# Shaping a nanobody against an acyl-CoA thioesterase

The target was an acyl-CoA thioesterase from Actinomycetota, possibly a single domain of the full protein. The binding site spanned a strand near its N-terminus, a neighboring helical surface and adjoining loops.

Target sequence: MAFHYQFRPRYIDCDAQKVMHNANYLAYVDDAVDCFFRSRLGGFEEVGFDAMVKKATVEWQAPARMHDIVDCDVRISRWGNTSFDVEVVGTIHGEPCFTAFVVNVSTTPGAPVPTPVPEHVRAALSE

Starting nanobody: DVQLVESGGGLVQPGGSLRLSCAASESILALTNIAWYRQGPGEQRELVAVITNKPGIAYADSVKGRFTISRDNAKNMVYLLMSNLRPEDTAVYYCNRLRPGPWGQGTQVTVSS

A model of the two together, with the target as the first chain:
Amino acid sequence: MAFHYQFRPRYIDCDAQKVMHNANYLAYVDDAVDCFFRSRLGGFEEVGFDAMVKKATVEWQAPARMHDIVDCDVRISRWGNTSFDVEVVGTIHGEPCFTAFVVNVSTTPGAPVPTPVPEHVRAALSE
Amino acid sequence: DVQLVESGGGLVQPGGSLRLSCAASESILALTNIAWYRQGPGEQRELVAVITNKPGIAYADSVKGRFTISRDNAKNMVYLLMSNLRPEDTAVYYCNRLRPGPWGQGTQVTVSS
């Protein structure tokens, strides 16, 4: 079941044609992924988990415009041993807008060292 | 440094509506990621709605389509408009930062006929 997040591009996010700058999608993608983690896991330190972004990609299908309501579905798209991918699919009125993939590396809190994804974390994020 | 105070709870019949308020003690509320949480009898506290400073909005599946979170920066307020309430929405509701600080007393919402 996907986690749902929503945003509306601001004036500052857009160019003179009121079209969202391509680089600004990542700020919202990062926010959506953080909300997803916080919703499913709560406090990271309390569950012995942290994550670092290794790679992020965005594929655009149609431009978002100022004041559009962009609906995002967030889910885990791949599990590795020390890594996992988060997919964010954005739509506007149900029509494709963008798809983003964020590769995360599982770490322990305060330590940027890759560690296997804890089973309780894998279970919580897969719901 | 931001103190948050919940209000607006009460007793309401199934299908009813309530608006909860989260009042901030500081004018920096617009820069803060705020969430509403709830804790029902014998249950763990769960996140129900988020409004971030990007801004972004997210809802728990159990309340999506029924609850609306909003922010009024001029009044230093965050609101949770709850519609079509159900008995399972009965809980103490709390507002806090998305990365929570100390919990307030909360505001009780009871949905019962």
């Amino acid at each position: 079941m996907a986690f749902h997040y929503q945003f509306r591009p601001r004036y500052i996010d857009c160019d003179a044609q009121k079209v969202m700058h391509n680089a600004n999608y990542l700020a919202y993608v990062d926010d959506a992924v953080d909300c997803f983690f916080r919703s499913r896991l709560g406090g990271f330190e309390e569950v012995g988990f942290d994550a670092m972004v290794k790679k992020a990609t965005v594929e655009w299908q149609a431009p978002a415009r100022m004041h559009d309501i962009v609906d995002c579905d967030v889910r885990i798209s791949r599990w590795g041993n020390t890594s996992f991918d988060v997919e964010v699919v954005g739509t506007i009125h149900g029509e494709p807008c963008f798809t983003a993939f964020v590769v995360n590396v599982s770490t322990t809190p305060g330590a940027p060292v890759p560690t296997p994804v804890p089973e309780h974390v894998r279970a919580a994020l897969s719901e | 440094d931001v103190q948050l105070v919940e209000s607006g709870g009460g007793l309401v019949q199934p299908g009813g509506s309530l608006r909860l308020s989260c009042a901030a003690s500081e004018s920096i509320l617009a820069l803060t990621n705020i969430a509403w949480y709830r804790q029902g009898p014998g249950e763990q506290r769960e996140l129900v709605a988020v409004i971030t400073n990007k801004p972004g909005i997210a809802y728990a599946d159990s309340v999506k389509g029924r609850f609306t979170i909003s922010r009024d920066n001029a009044k230093n307020m965050v609101y949770l408009l709850m519609s079509n309430l159900r008995p399972e929405d009965t809980a103490v509701y709390y507002c806090n930062r998305l990365r929570p600080g100390p919990w307030g007393q909360g505001t009780q919402v009871t949905v019962s006929s």

Residues are numbered sequentially along each chain, not by an antibody scheme. No binding experiments lie behind this account: both structures and outcomes were computed.

The nanobody's CDR2 loop initially lay against the target's strand and Asp31, while CDR3 met the target's Asp34 and Arg38. Each mutant was built from and compared with the incumbent, the best design so far. All substitutions were in the nanobody.

## CDR2 and the target's strand

The first mutant combined proline 55 to aspartate, glycine 56 to serine, isoleucine 57 to valine and leucine 98 to tyrosine, and was predicted to bind far worse. Pro55 had rested on the target's Arg10 and Leu98 on its Arg38. No reliable pose emerged, leaving the cause unclear.

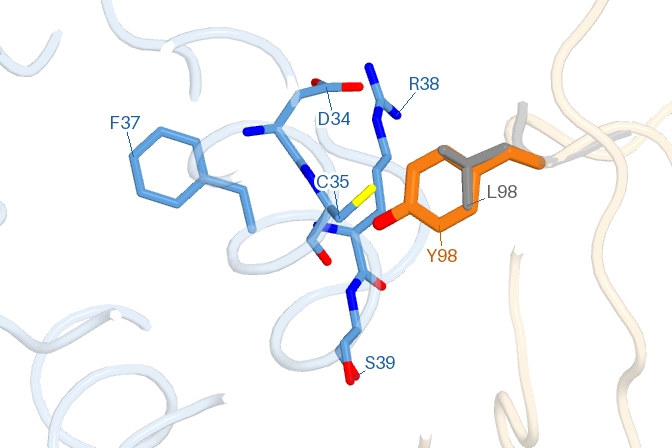
Leucine 98 to tyrosine, overlaid on the earlier pose near Cys35 and Arg38, with the old side chain gray, the new one orange and target residues blue. The close-ups each come from a single predicted structure, whose polar contacts are dashed; the text follows the consensus of the predictions, so the two can differ.

Valine 50 to threonine with isoleucine 57 to aspartate was predicted to weaken binding sharply. The placement became uncertain. Ile57 had formed a backbone hydrogen bond with the target's Gln6, and aspartate, which favors strand geometry less, may have disturbed that pairing.

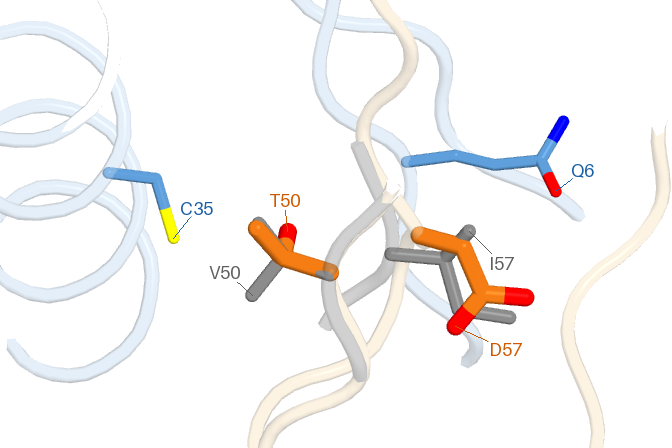
Substitutions to Thr50 and Asp57, overlaid on the earlier pose near the target's Gln6 and Cys35.

Asparagine 53 to lysine with lysine 54 to leucine gave a better predicted binder, the new incumbent. Lys53 only grazed the target's Arg10. Leu54 kept the old backbone hydrogen bond to Arg10 and the packing against the target's Tyr28 and Asp31. Leucine may have suited the aromatic neighbor, though the contacts changed too little to explain the gain.

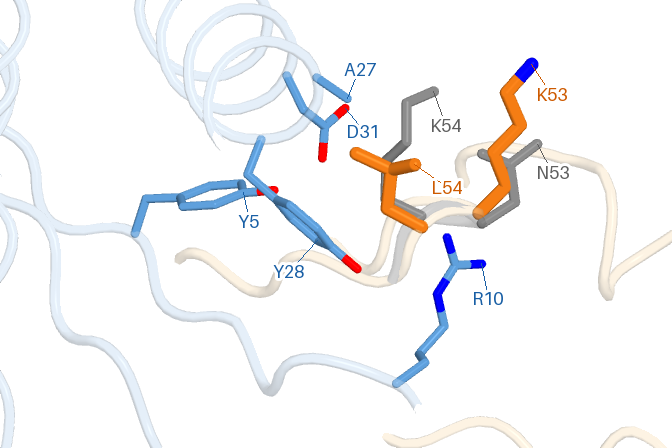
Substitutions to Lys53 and Leu54 near the target's Arg10, Tyr28 and Asp31.

Glycine 56 to phenylalanine plus leucine 98 to isoleucine was predicted to diminish binding severely. The complex had no dependable pose. Gly56 had lain close to the target's Tyr5, Gln6, Phe7 and Asp31, perhaps leaving little room for a side chain.

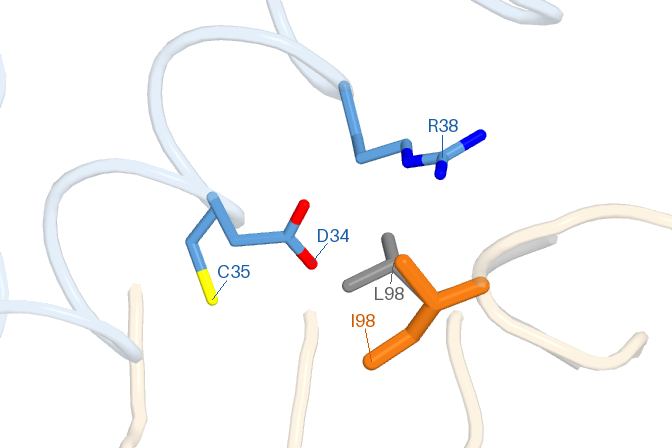
Leucine 98 to isoleucine, overlaid on the earlier pose near the target's Cys35 and Arg38.

## Around the target's helix

Threonine 52 to asparagine and glycine 56 to valine made a far poorer predicted binder. Thr52 had hydrogen-bonded to the target's Asp31. Asparagine can also donate such a bond, but with a different reach, and either substitution could have caused the loss of a clear pose.

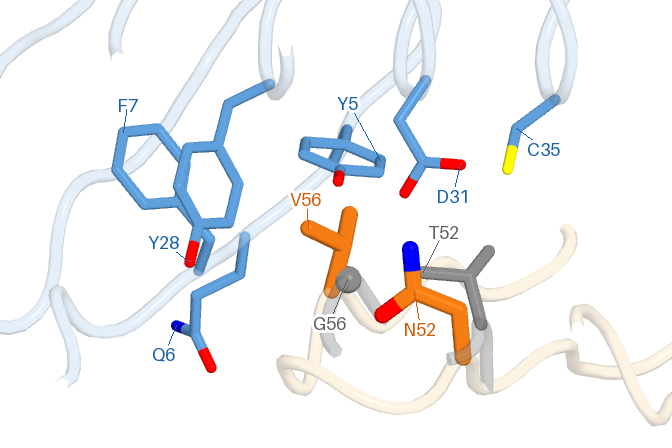
Substitutions to Asn52 and Val56, overlaid on the earlier pose near the target's Tyr5 and Asp31.

Isoleucine 57 to valine with leucine 98 to aspartate was predicted to destabilize the complex. Val57 preserved the backbone bond to the target's Gln6 and added packing there. Asp98 formed a salt bridge with the target's Arg38, but gave up leucine's contact with Cys35 and sat near the negative Asp34, costs that plausibly outweighed the bridge.

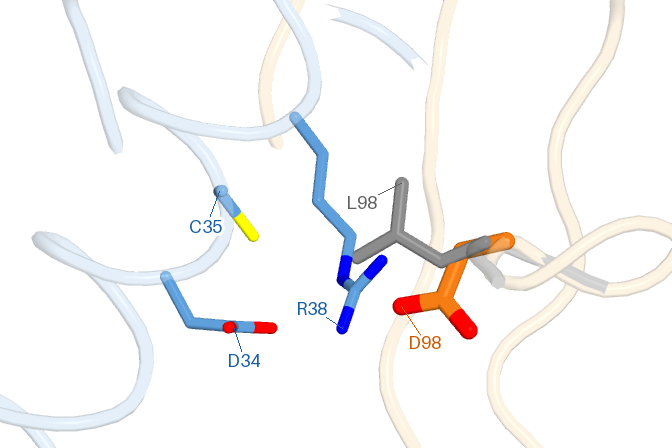
Leucine 98 to aspartate beside the target's Asp34, Cys35 and Arg38.

With leucine 54 to glutamate and arginine 99 to tryptophan, the nanobody was predicted to bind much worse. Its position was unresolved. Glutamate may have been repelled by the target's Asp31, which Leu54 had touched, and tryptophan may have been awkward beside the target's Arg38.

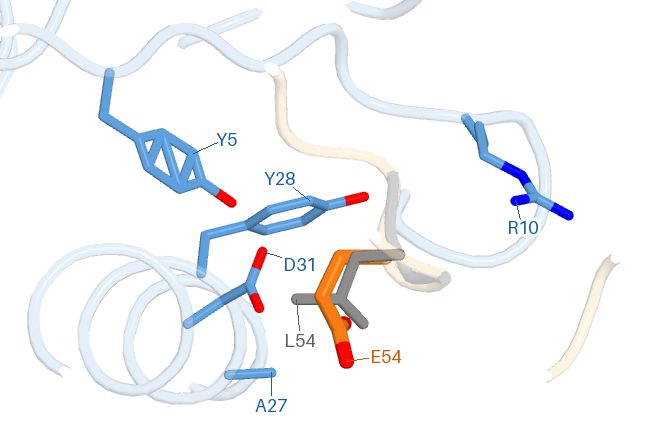
Leucine 54 to glutamate with the target's Tyr28 and Asp31.

Threonine 52 to isoleucine alongside leucine 98 to tyrosine was predicted to weaken binding greatly. No trustworthy pose remained. Isoleucine lacked the hydroxyl that had bonded to the target's Asp31, although the larger ring at 98 could also have contributed.

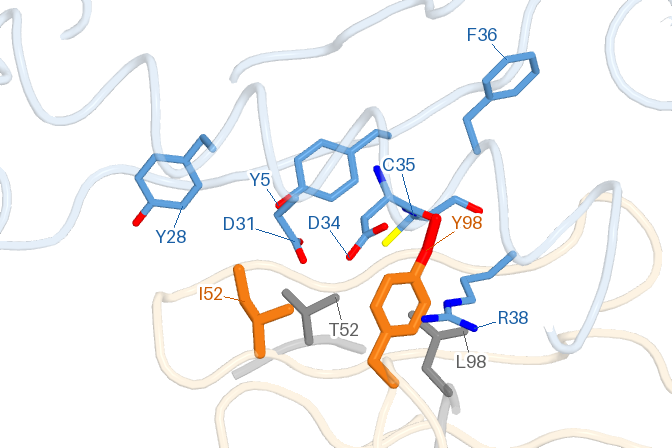
Substitutions to Ile52 and Tyr98 with the target's Asp31, Cys35 and Arg38.

## CDR1, CDR3 and the target's Arg38

Asparagine 33 to aspartate with arginine 99 to glycine was predicted to boost binding, and both were carried forward. Arg99 had put a positive charge beside the target's Arg38, whereas Gly99 lightly touched its Gly42 and Gly43. The nanobody's Val50 and Thr52 now packed against the target's Cys35. Relieving repulsion may have helped, even though Asp33 sat near the target's acidic Asp31 and Asp34.

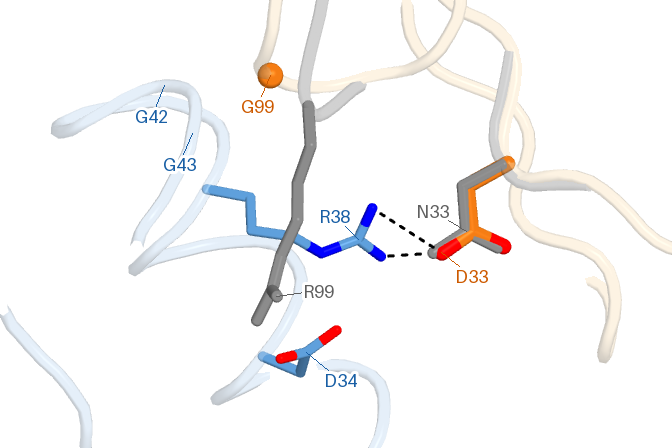
Substitutions to Asp33 and Gly99 near the target's Asp34, Arg38 and Gly43, with the old binder overlaid on the new pose.

Aspartate 33 to glutamate, leucine 98 to methionine, proline 100 to glycine and glycine 101 to phenylalanine together were predicted to diminish binding. Glu33 made a salt bridge to the target's Arg38, and Met98 a backbone hydrogen bond to it. However, positions 52 and 98 lost the target's Cys35, position 100 lost its Gly43 and Glu46, and Phe101 found no stable partner. The lost packing may have mattered more.

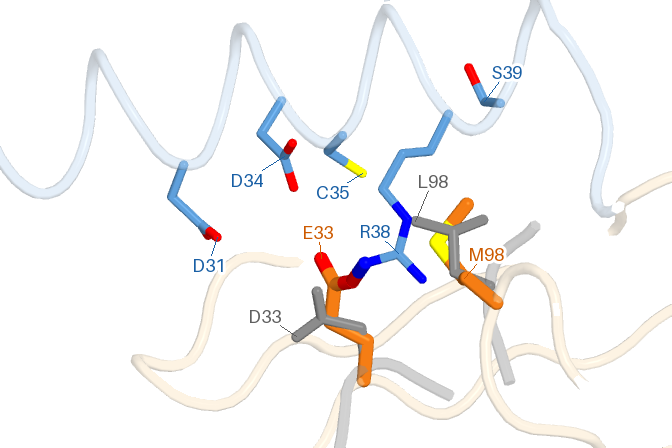
Substitutions to Glu33 and Met98 near the target's Asp34, Cys35 and Arg38.

Isoleucine 57 to tryptophan with leucine 98 to valine yielded a poorer predicted binder. Trp57 added a hydrogen bond to the target's Gln6 and reached its Phe7 and Ile69. Yet the nanobody's positions 50, 52 and 98 all lost the target's Cys35, suggesting that gains along the strand did not compensate for a looser fit on the helix.

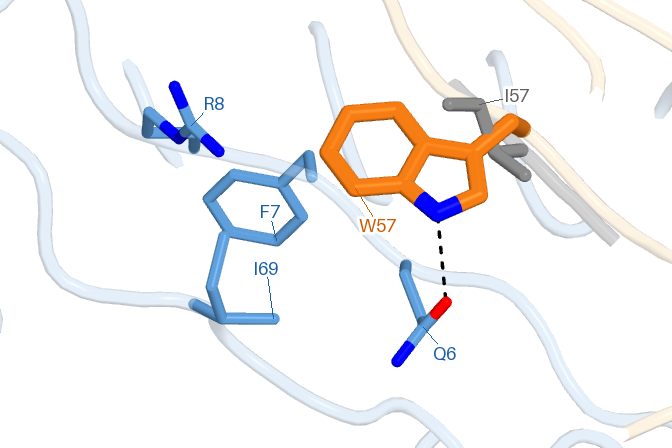
Isoleucine 57 to tryptophan beside the target's Gln6, Phe7 and Ile69.

## The CDR2 turn and its flanks

Leucine 54 to isoleucine, proline 55 to isoleucine, glycine 56 to serine and leucine 98 to phenylalanine were predicted to destabilize the complex severely. Rebuilding the turn beside the target's Tyr28 and Asp31 may have distorted it. Like every mutant that replaced Gly56, this one lacked a convincing pose.

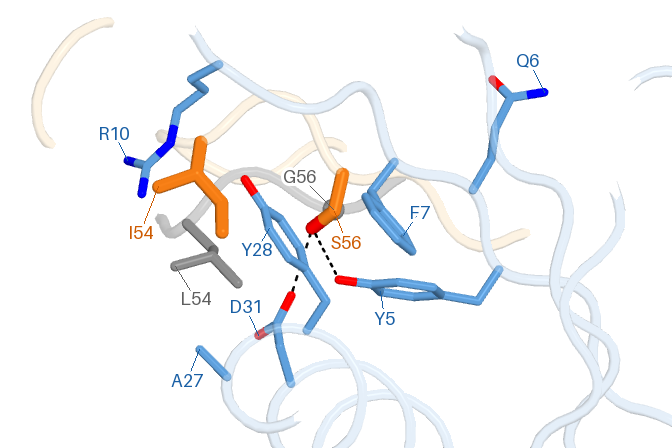
Substitutions to Ile54 and Ser56 with the target's Tyr5, Tyr28 and Asp31.

A mutant carrying isoleucine 28 to threonine, proline 55 to aspartate, alanine 58 to serine and proline 100 to glutamate was predicted to bind better and became the incumbent. Ser58 kept alanine's contact with the target's Phe3 and added a hydrogen bond to the His4 backbone. The nanobody's Thr28 and Glu100 had no lasting contacts, and Asp55 only brushed the target's Gln6.

Elsewhere, Lys53 gained a salt bridge to the target's Asp31, Leu54 lost its bond to the target's Arg10 but reached Ala27, and Gly99 made a backbone hydrogen bond with the target's Gly43. The interface apparently resettled, and no single substitution could be credited.

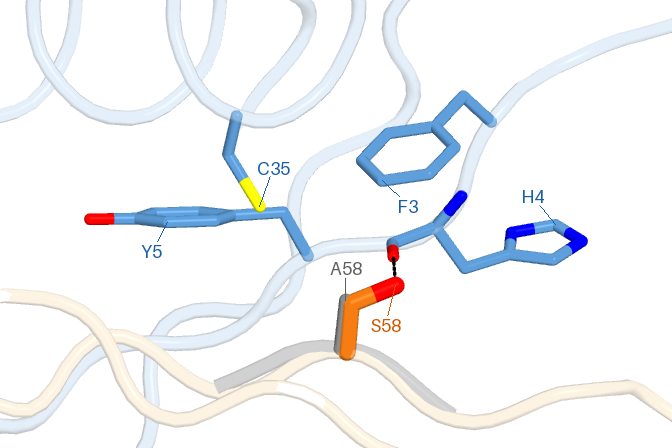
Alanine 58 to serine beside the target's Phe3 and His4.

Threonine 52 to proline with aspartate 55 to asparagine left a much poorer predicted binder. Its pose could not be established. Proline removed the hydroxyl facing the target's Asp31 and constrained the backbone, a likelier cause than the modest change at 55.

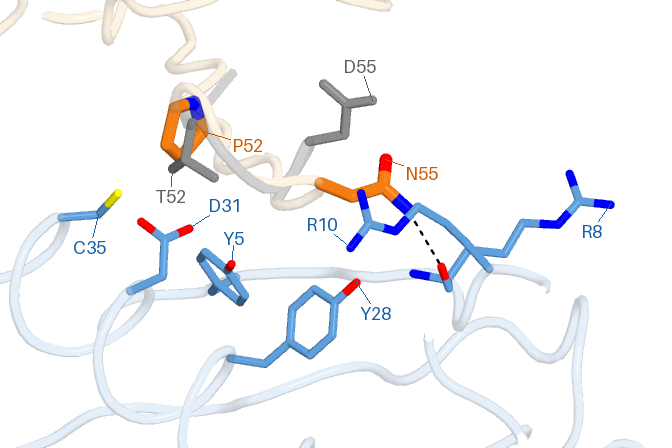
Substitutions to Pro52 and Asn55 with the target's Arg10, Asp31 and Cys35.

## Across the helix and the adjoining loop

Aspartate 33 to glutamate plus valine 50 to proline was predicted to weaken binding. Glu33 retained the salt bridge that Asp33 by then made with the target's Arg38, and Pro50 still touched the target's Cys35. But the nanobody's Leu98 and Gly99 lost their backbone bonds to the target's Arg38 and Gly43, suggesting that CDR3 had shifted.

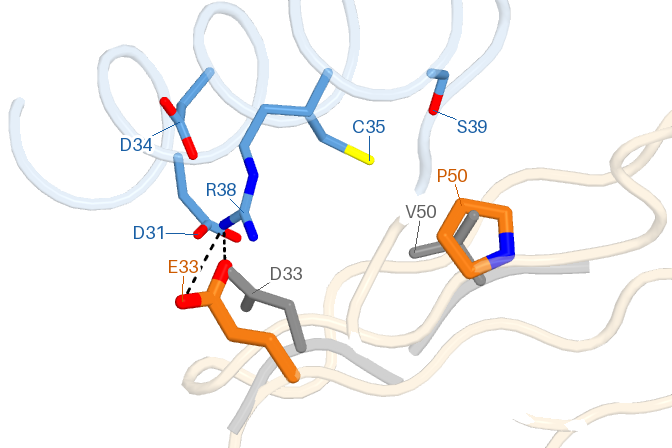
Substitutions to Glu33 and Pro50 near the target's Asp34, Cys35 and Arg38.

Threonine 52 to valine with glycine 99 to tyrosine was predicted to bind far worse. No firm pose was found. Valine matched threonine's shape but could not hydrogen-bond to the target's Asp31, while tyrosine may have crowded the approach to the target's Gly43.

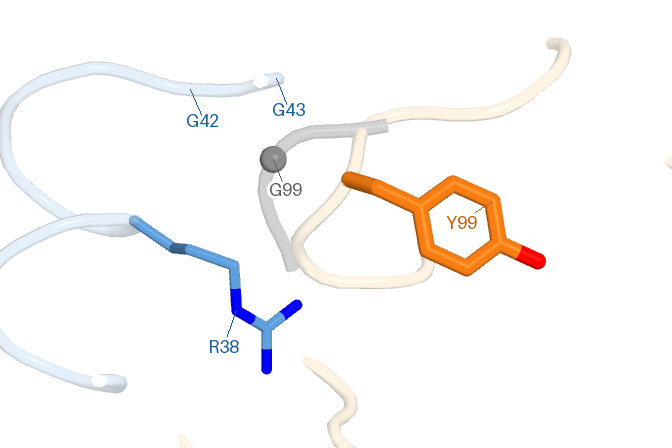
Glycine 99 to tyrosine, overlaid on the earlier pose near the target's Arg38, Gly42 and Gly43.

Lysine 53 to isoleucine, leucine 54 to tyrosine, isoleucine 57 to valine and leucine 98 to lysine were predicted to diminish binding greatly. Tyr54 and Val57 kept their predecessors' contacts, but Ile53 gave up the salt bridge to the target's Asp31, and Lys98 brought positive charge to the target's Arg38. Packing on the target's Cys35 and the bond to its His4 also disappeared, so several losses probably added up.

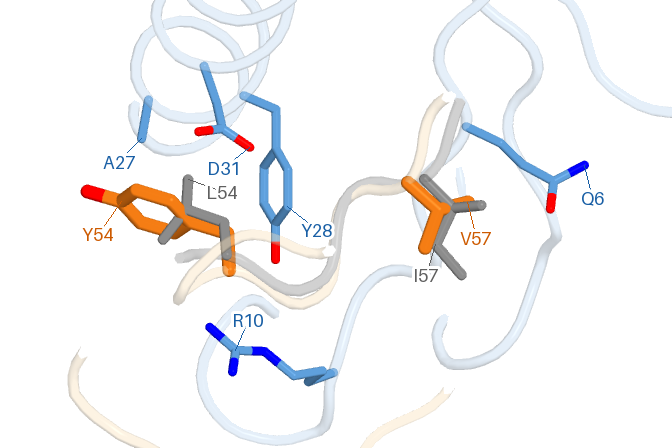
Substitutions to Tyr54 and Val57 near the target's Gln6, Tyr28 and Asp31.

Leucine 54 to lysine with leucine 98 to phenylalanine was a poorer predicted binder. Both preserved the old contacts, and Phe98 also reached the target's Ser39. However, Lys53 lost its salt bridge to the target's Asp31, and Thr52 its contact with the target's Cys35, perhaps because the loop shifted.

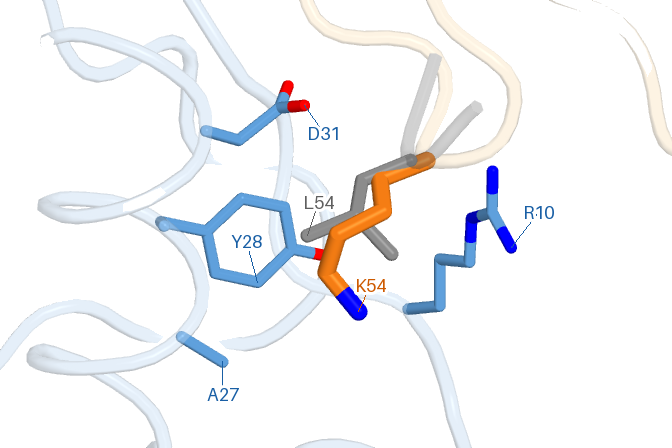
Leucine 54 to lysine beside the target's Ala27, Tyr28 and Asp31.

## What this target wants

The best design was predicted to bind far better than the start, with a confidently modelled interface. It carried Thr28, Asp33, Lys53, Leu54, Asp55, Ser58, Gly99 and Glu100.

Final nanobody: DVQLVESGGGLVQPGGSLRLSCAASESTLALTDIAWYRQGPGEQRELVAVITKLDGISYADSVKGRFTISRDNAKNMVYLLMSNLRPEDTAVYYCNRLGEGPWGQGTQVTVSS

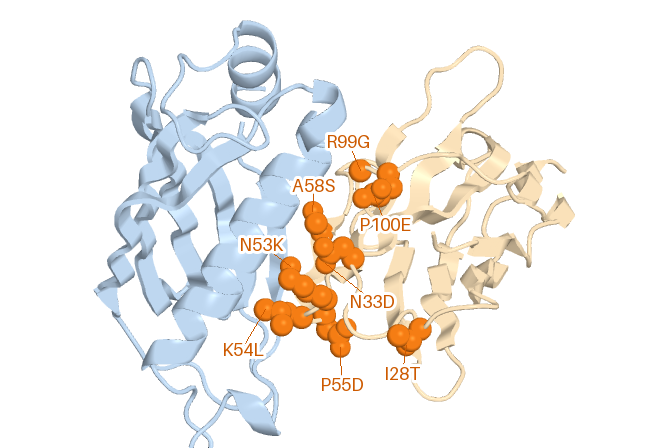
The final complex, with the target pale blue, the nanobody pale orange and side chains that differ from the start as orange spheres.

Because substitutions always came in groups, the preferences at single positions were inferred. In CDR2, the predictions favored threonine's hydroxyl at 52 and a positive charge at 53, both facing the target's Asp31, and leucine at 54 against the target's Ala27 and Tyr28. Along the target's strand, they favored glycine at 56, isoleucine at 57 pairing through its backbone with Gln6, and a small hydrogen-bond donor at 58 for the His4 backbone.

On the target's helix, the predictions favored Val50, Thr52 and Leu98 around Cys35, with Asp33 countering Arg38, while Gly99 let CDR3 meet the target's Gly43 backbone. They disfavored replacing Thr52, Gly56 or Leu98, placing positive or bulky residues at 99, and gaining new contacts at the expense of packing on the target's Cys35.